The binder covers a surface of the putative phosphinothricin acetyltransferase YwnH made up of one face of a helix, the loop that follows it, and a second loop with its flanking strands near the C-terminus. The helix offers aliphatic side chains bordered by charged ones, while the loops present glutamates and exposed backbone. The binder is a nanobody (VHH) of 116 residues.

Target sequence: MDKIIIRPMTPEDWGAVSRIYVEGIATEYATFQTECPPYTAWDASHTKECRLVILSGGVLAGWCALHRVDPRWCYRGVAEVSIYVGEQFRGHGLGFRLLSALCAAAEKAGYWTLQSTVLQDNVASRALHTKCGFRLVGRRERIARDCHGRWLDTYLMERRAAADEPEGFKKL

Starting design: QLQLVESGGGLVQAGGSMRLSCAASGSLGTYVVGWHRQAPGKQRELVAAVAGDVTIYDDSVKGRFTISRDNTKNTVYLQMNSLKVEDTAVYYCARPSGGRPHSRYWGQGTQVTVSS

The predicted pose of the binder on its target:
């Protein structure tokens, strides 16, 4: 019975966050990423708000963050989800708890739409997002090409806040 | 197309050491590069990975294996110490293809056999 804590990420978490990130990239679990940037580059590319970590028994087990999908003002409330759970912690509902907390934090910060791009083979990620209230927007046909010349589809998933103007809407 | 070539495998006694090399035909840059292994009858599993200054290890090899990278030679190494019979496997290096995390460049593998 490990104690579960979700809290804001701090810069001091980067050691554990980056190890989970590298693990996810190396195992192709949940990412289009190929690189783990230094903290300064990661920090600059993600929103300052809505950075969460989930701890299991005091061990950092997962992290999530947002990045803006479009620089144009009319899309300022739209962000893409990054979410990673360490391999030894997968299959225990931590992803659901973390993504649910992220959705709540994002609405409080004024984001009206969260997006996630899910590879066609990543059934677990699709199930997680669906369980957290994301809808399938569509299949993007042959939008990605692998190193063997294969064309692969992705699924674009979205969660729209129920309120037209979420609590933090005016802050954006 | 990037080519990855593993070398350095072979037969070794339990308790011994071995160093694997993965030479790339192009830049490894800032990409996450991993060593994976597949024992007979088992699924391929991640053993260690490196990205810049970040390294990770499977618990079964932590403290015994060290991953390192030399970007001037486009080569990633796996130093394996205190080898156990359970480390017997084909070892592969891999790098993401870019834009497609499901797709990785893989080497053909190098056999490591640890005898008791």
């Amino acid at each position: 019975m490990d104690k579960i804590i979700i809290r804001p990420m701090t810069p001091e978490d980067w050691g554990a966050v980056s190890r989970i990130y590298v693990e996810g990239i190396a195992t192709e679990y949940a990412t289009f990423q190929t690189e783990c940037p230094p903290y300064t580059a990661w920090d600059a590319s993600h929103t300052k708000e809505c950075r969460l970590v989930i701890l299991s028994g005091g061990v950092l087990a997962g992290w999530c963050a947002l990045h803006r999908v479009d620089p144009r003002w009319c899309y300022r409330g739209v962000a893409e989800v990054s979410i990673y759970v360490g391999e030894q912690f997968r299959g225990h509902g931590l992803g659901f708890r973390l993504l649910s907390a992220l959705c709540a934090a994002a609405e409080k910060a004024g984001y009206w739409t969260l997006q996630s791009t899910v590879l066609q083979d990543n059934v677990a990620s699709r199930a997680l997002h669906t369980k957290c209230g994301f809808r399938l927007v569509g299949r993007r046909e042959r939008i990605a090409r692998d190193c063997h010349g294969r064309w692969l589809d992705t699924y674009l998933m979205e969660r729209r806040a129920a309120a037209d103007e979420p609590e933090g809407f005016k802050k954006l | 197309q990037l080519q990855l070539v593993e070398s350095g495998g072979g037969l070794v006694q339990a308790g011994g050491s071995m160093r694997l090399s993965c030479a790339a035909s192009g830049s490894l840059g800032t990409y996450v590069v991993g060593w994976h292994r597949q024992a007979p009858g088992k699924q391929r599993e991640l053993v260690a990975a490196v990205a810049g200054d970040v390294t990770i290890y499977d618990d079964s090899v932590k403290g015994r294996f060290t991953i390192s990278r030399d970007n001037t030679k486009n080569t990633v190494y796996l130093q394996m110490n205190s080898l156990k019979v359970e480390d017997t496997a084909v070892y592969y290096c891999a790098r993401p293809s870019g834009g497609r995390p499901h797709s990785r460049y893989w080497g053909q593998g190098t056999q490591v056999t640890v005898s008791s």

Residues are numbered sequentially along each chain, not by an antibody scheme. All structures here are computer predictions, and every outcome is calculated from the modelled interface rather than measured. Each round compares a variant with the working design, the best one so far, beginning with the starting sequence.

Round 1 makes the edit S103L in CDR3, and the variant underperforms the starting design in silico. Binder Ser103 lies at the fringe of the target's second loop, just reaching Asp146, Cys147 and His148. With leucine there, the nanobody cannot be placed reliably, so its new contacts are unknown. A larger, nonpolar side chain may fit poorly beside this mostly polar loop. Ser103 stays.

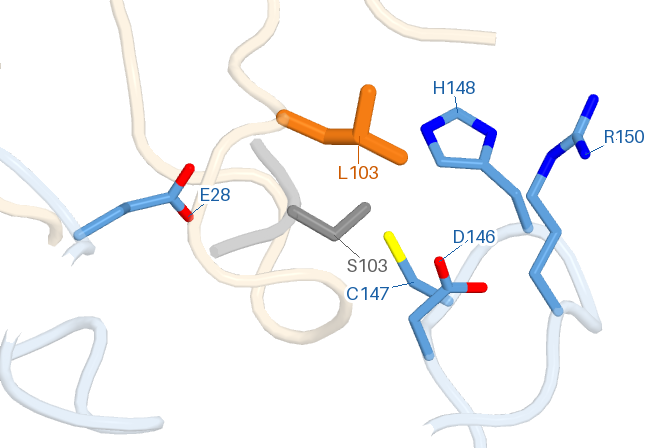
The S103L edit near target Asp146, Cys147 and His148, with the old side chain in gray, the new one in orange and target residues in blue. Dashes in these pictures mark polar contacts in a single prediction; the description keeps to bonds found in a majority of the models.

In round 2, V32T in CDR1 underperforms by a wide margin. Binder Val32 rests against Val22, Ile25 and Ala26 of the target helix and against Glu35, and its backbone hydrogen-bonds to that of target Thr34. The variant gives no trustworthy binding geometry. Threonine has nearly the shape of valine but trades a methyl group for a hydroxyl, so the likely cost is burying a polar group against a hydrophobic patch. The edit is dropped.

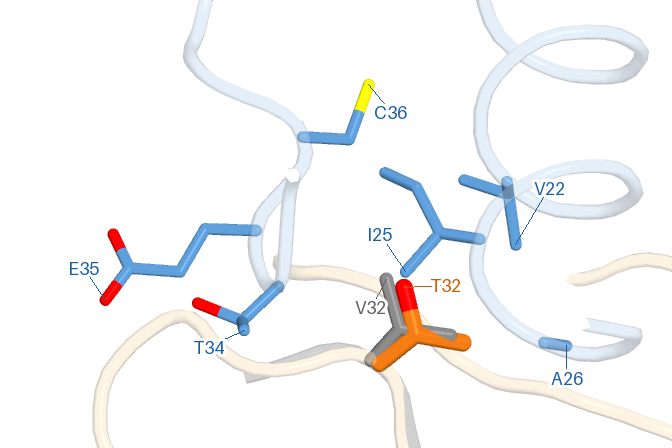
The V32T variant laid onto the earlier design's pose, with target Val22, Ile25, Ala26, Thr34 and Glu35.

Round 3 pairs T30L in CDR1 with S103K in CDR3, and the combination underperforms the working design. Binder Thr30 touches target Glu35 and forms a hydrogen bond with it, which a leucine side chain cannot do. Lysine puts a long, charged chain where serine only grazes the second loop. The modelled complex is too uncertain to show either new residue's contacts, and the loss cannot be assigned to one edit. Neither is kept.

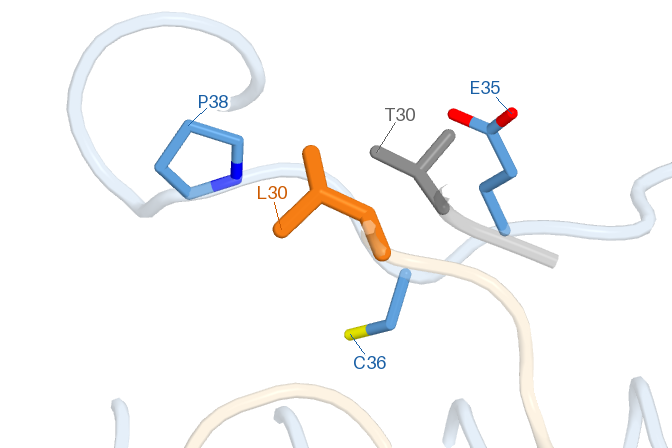
The T30L edit beside target Glu35, Cys36 and Pro38.

Two glycines enter in round 4, T30G in CDR1 and P101G in CDR3, and together they underperform in silico. The first removes the hydroxyl available to target Glu35, and the second removes a ring that leans on target Leu119. Glycine also loosens a loop, which may help explain why the prediction settles on no dependable arrangement, though the share of each edit is unknown. The working design is unchanged.

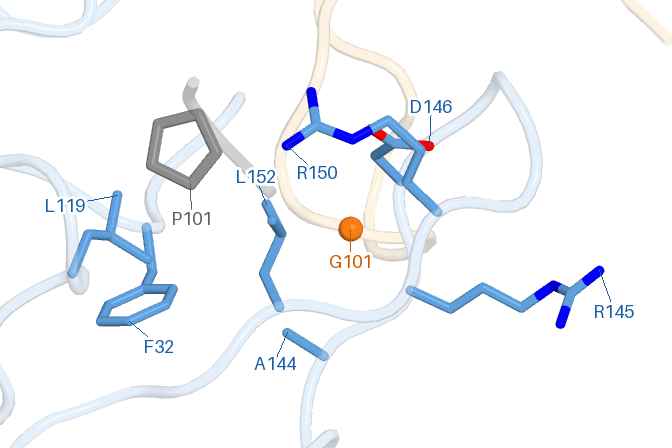
The P101G edit, with the variant superposed on the earlier design's pose, near target Phe32, Leu119, Asp146 and Leu152.

Round 5 tests P96Y in CDR3, which underperforms the working design. Binder Pro96 sits against target Thr34, in the loop after the helix. No reliable placement emerges for the tyrosine variant. The aromatic ring may be too large for the space, or CDR3 may depend on the backbone constraint that proline supplies near its base. Pro96 is retained.

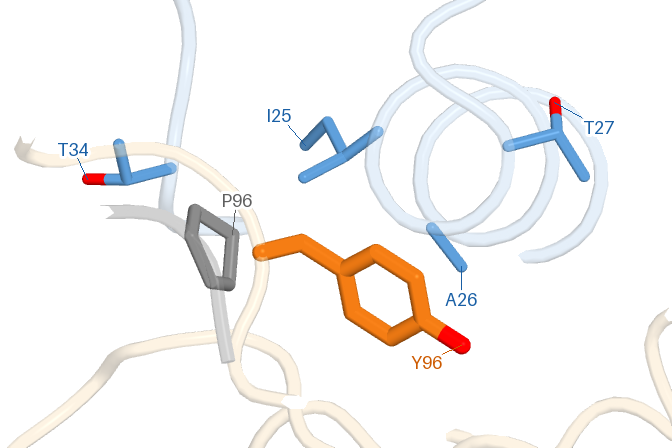
The P96Y variant laid onto the earlier design's pose, with target Ile25, Ala26, Thr27 and Thr34.

With R104S in CDR3, the round 6 variant outperforms the starting design in silico. Binder Arg104 donates a hydrogen bond to the backbone of target Ala26, whereas the serine makes no consistent contact of its own at this stage. The gains appear elsewhere in CDR3: Pro96 now lies against target Ile25 and Glu28, and the backbone of binder Ser97 hydrogen-bonds to Glu28. The smaller side chain plausibly lets the loop settle closer to the end of the target helix. This variant becomes the working design.

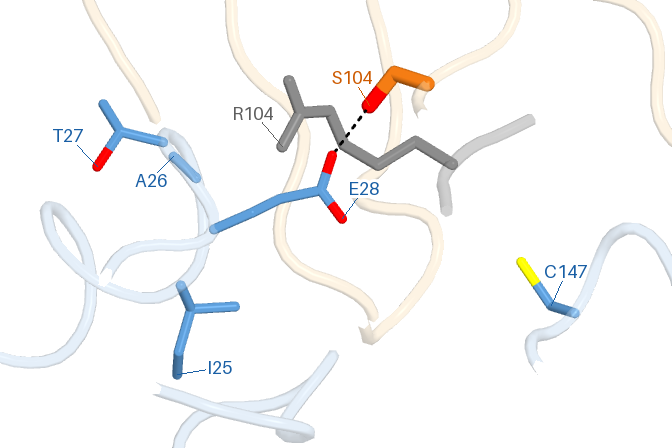
The R104S edit with target Ile25, Ala26, Thr27, Glu28 and Cys147.

Round 7 introduces V32A in CDR1, and it underperforms the new working design severely. In that design, binder Val32 contacts target Ile25, Ala26 and Glu35 and keeps its backbone bond to Thr34. Alanine is nonpolar but lacks the two branching methyl groups, and the variant's position on the target is uncertain. Taken with the threonine result, this suggests that the site needs both hydrophobic character and enough volume to fill it. Val32 stays.

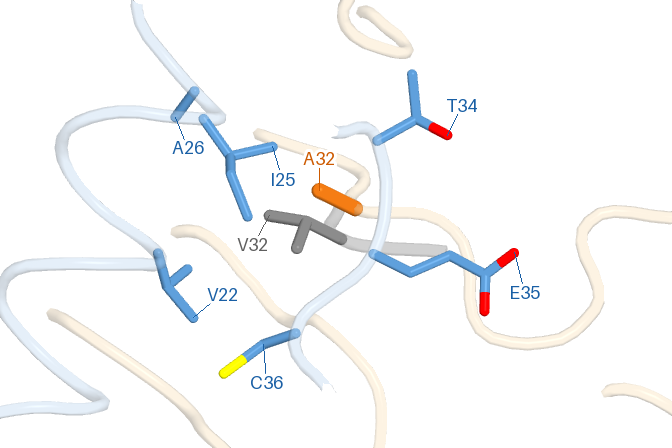
The V32A edit facing target Val22, Ile25, Ala26, Thr34 and Glu35.

Round 8 combines Y31F in CDR1 with R95L in CDR3, a pair that underperforms by a large margin. Binder Tyr31 lies along target Thr34 and Glu35, and binder Arg95 touches target Cys147. One edit removes only a hydroxyl, while the other replaces a long, charged side chain at the base of CDR3 with a shorter hydrophobic one. The variant yields no credible complex, so the contacts do not reveal which change matters. Both are discarded.

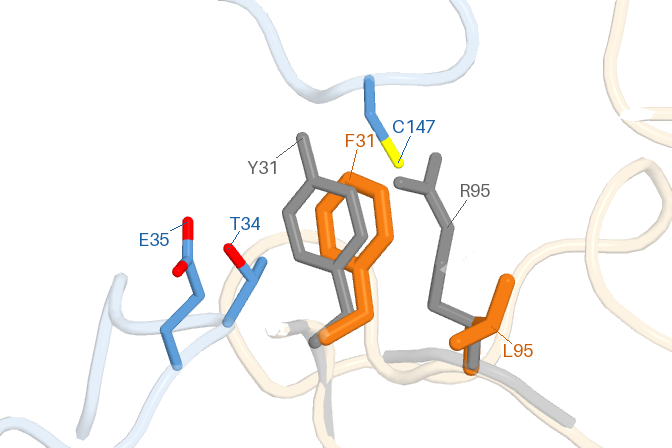
The Y31F and R95L edits, with the variant placed on the earlier design's pose, near target Thr34, Glu35 and Cys147.

In round 9, I56V in CDR2 and R100P in CDR3 together outperform the working design in silico. Binder Val56 keeps the isoleucine's contacts with target Arg19 and Val22 but no longer reaches Glu23. Binder Pro100 stays against target Leu152, giving up the arginine's salt bridge with Asp121 and its backbone hydrogen bond to Glu28. Binder Ser97 and Gly99 also lose hydrogen bonds to Glu28.

In exchange, CDR3 engages the second loop. The backbone of binder Ser103 bonds to target His148, and binder Tyr105 both rests on target Cys147 and hydrogen-bonds to its backbone. Proline may stiffen CDR3 in a shape that suits this loop, although neither edit is tested alone. Both are carried forward.

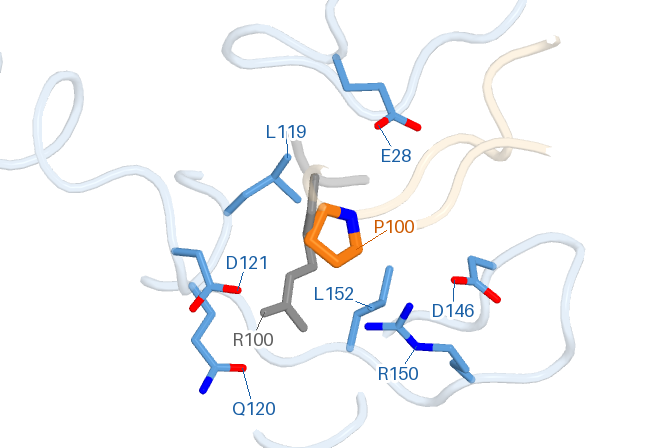
The R100P edit among target Glu28, Leu119, Gln120, Asp121 and Leu152.

The single edit of round 10, A51G in CDR2, outperforms the working design. Binder Ala51 presses its methyl group against target Val22, while glycine only skims that residue. No new contact appears, so the contacts alone do not explain the gain. Removing the methyl may ease crowding against the helix or allow a more comfortable CDR2 backbone conformation. Gly51 joins the working design.

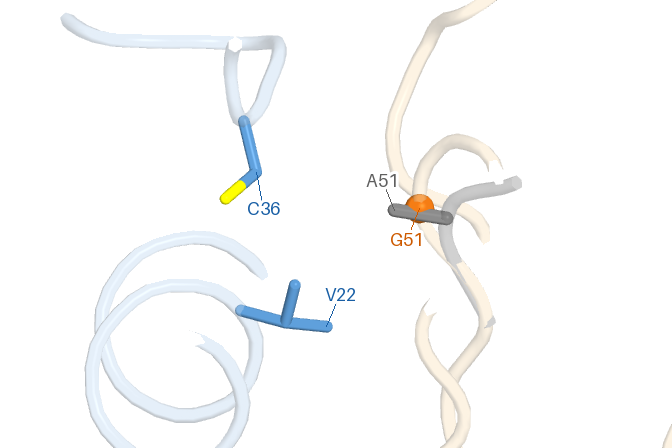
The A51G edit next to target Val22 and Cys36.

Round 11 applies Y31L in CDR1 and G98D in CDR3, and the result underperforms in silico. Binder Leu31 contacts target Thr34, as the tyrosine does. Binder Gly98 is only marginally in touch with target Phe32, Thr34, Asp146 and Leu152, whereas aspartate meets Phe32 and Asp146 directly and hydrogen-bonds to the backbone of Cys147. This brings its negative charge close to that of Asp146.

Nearby, binder Arg95 gains contact with target Cys147, and binder Tyr105 shifts its packing from Cys147 to Arg150. The hydrogen bonds from binder Ser103 to target His148 and from the side chain of binder Ser104 to target Glu28 disappear. Charge repulsion and these lost bonds could outweigh the added contacts, though a cost from Y31L cannot be excluded. Neither edit is kept.

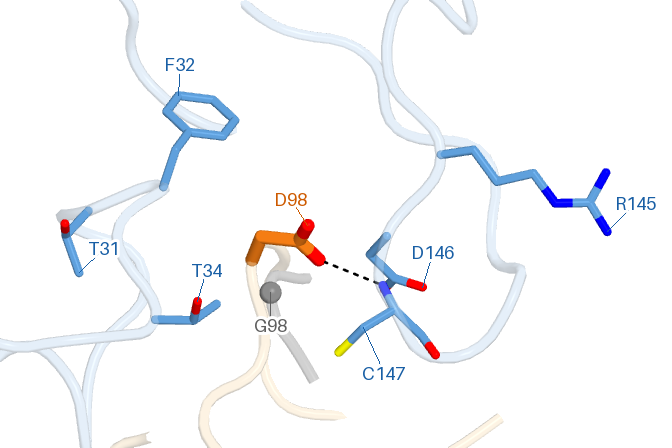
The G98D edit with target Phe32, Thr34, Asp146 and Cys147.

Round 12 restores arginine in CDR3 through S104R, and the variant performs about level with the working design. By now, binder Ser104 hydrogen-bonds to target Glu28 through both backbone and side chain. Arginine instead forms a salt bridge with Glu28, lies against Thr27 and Glu28, bonds to the backbone of Ala26, and uses its own backbone to bond to His148. The two sets of interactions seem to be of similar worth, so the advantage of serine in round 6 probably depends on the surrounding sequence, which has since changed. Ser104 remains.

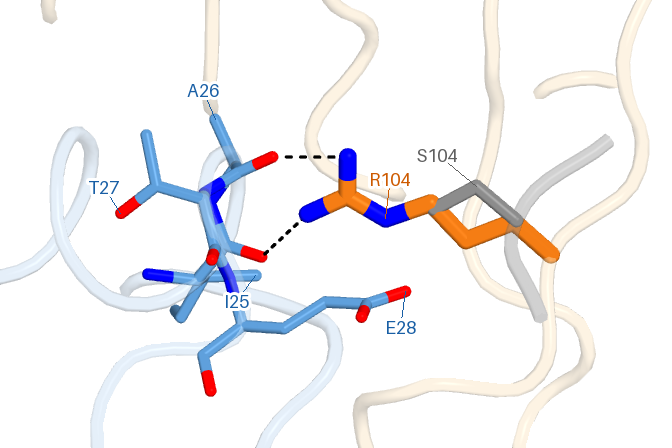
The S104R edit beside target Ile25, Ala26, Thr27 and Glu28.

In round 13, A49W in CDR2 underperforms heavily in silico. Binder Ala49 is just within reach of target Val22 and Ala26. Tryptophan makes fuller contact with Ala26, and binder Pro101 picks up target Tyr29, but binder Val32 loses Ala26 and the framework residue Leu46 loses both Ala26 and Thr27. The bulky indole appears to act as a wedge, holding its neighbours away from the helix. Ala49 is retained.

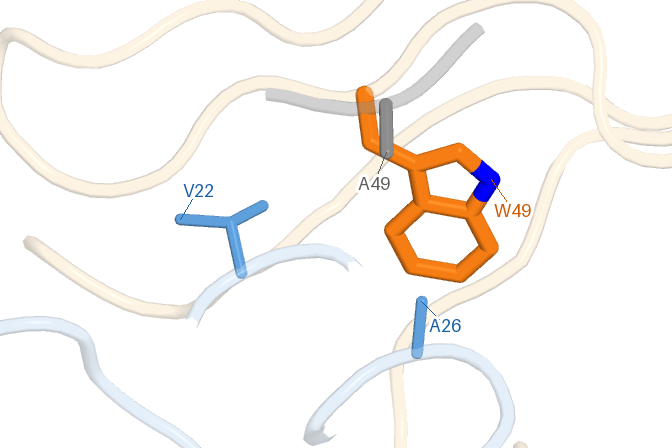
The A49W edit opposite target Val22 and Ala26.

Round 14 brings together V56T in CDR2 and H102G in CDR3, and this variant outperforms the working design. Binder Thr56 keeps the contacts with target Arg19 and Val22 and adds Glu23. A hydroxyl may suit this position between charged side chains, in contrast to the hydrophobic setting of binder Val32. Binder Gly102 makes the same backbone hydrogen bond to target Glu28 as histidine, so that bond does not need the imidazole. Either edit could account for the improvement, and both are adopted.

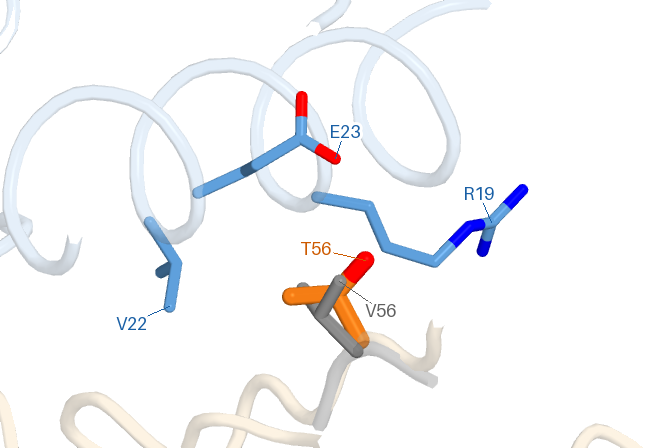
The V56T edit against target Arg19, Val22 and Glu23.

Round 15 couples G51A in CDR2 with P101G in CDR3, and the pair greatly underperforms in silico. Binder Ala51 again meets target Val22. Binder Pro101 only brushes target Glu28, and glycine is similarly remote from Glu28 and Asp121. Binder Thr30 gains packing against target Glu35, as does binder Pro96 against Glu28 and Thr34, so the contacts do not account for the decline. Alanine is already disfavored in round 10, and losing the proline may add unwanted flexibility, but their shares cannot be separated. Both edits are rejected.

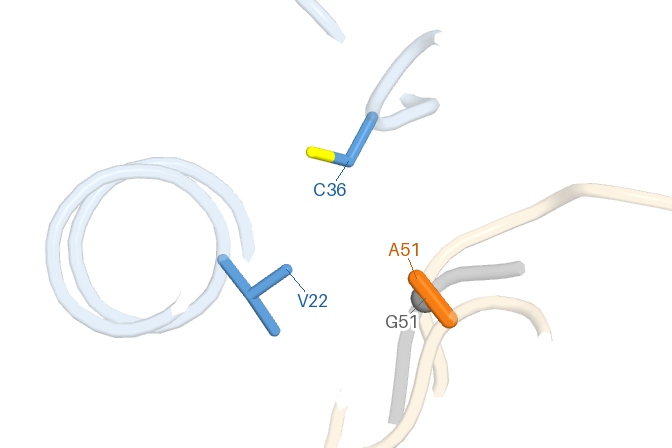
The G51A edit near target Val22 and Cys36.

The best design overall is the one from round 14, which differs from the start by A51G, I56T, R100P, H102G and R104S. It far outperforms the starting design in silico, and its interface is predicted with confidence.

Final design: QLQLVESGGGLVQAGGSMRLSCAASGSLGTYVVGWHRQAPGKQRELVAAVGGDVTTYDDSVKGRFTISRDNTKNTVYLQMNSLKVEDTAVYYCARPSGGPPGSSYWGQGTQVTVSS

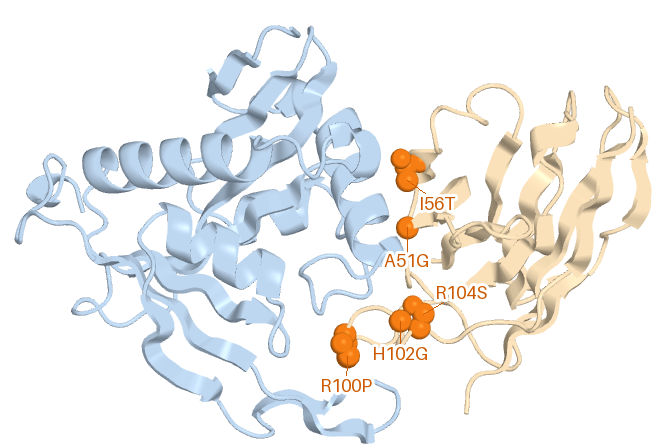
The whole final complex, with the target in pale blue, the binder in pale orange and the side chains that differ from the start as orange spheres.

Against this target, the predictions favor a binder that fits the helix closely with compact side chains. Binder Val32 is central, covering target Val22, Ile25 and Ala26 while pairing with the backbone of Thr34. Binder Leu46 and Val54 extend this packing, and Thr30 and Tyr31 hold target Glu35 and Thr34, respectively. Small residues are preferred at binder positions 49 and 51, and threonine is well accommodated at position 56, by the charged edge of the helix.

In CDR3, the favored arrangement uses Pro96 and Pro100 for packing and small residues at positions 102 to 104, whose backbones and serine hydroxyls hydrogen-bond to target Glu28. Arginine does about as well at position 104 in one of the two backgrounds tested. Binder Ser97, Ser103 and Tyr105 tie the loop to target Cys147 and His148. The predictions argue against a polar or smaller residue at binder position 32 and against bulk at positions 49, 96 and 103. More tentatively, because the evidence comes from paired edits, they also disfavor an acidic residue beside target Asp146 and the replacement of binder Thr30, Tyr31, Arg95 or Pro101.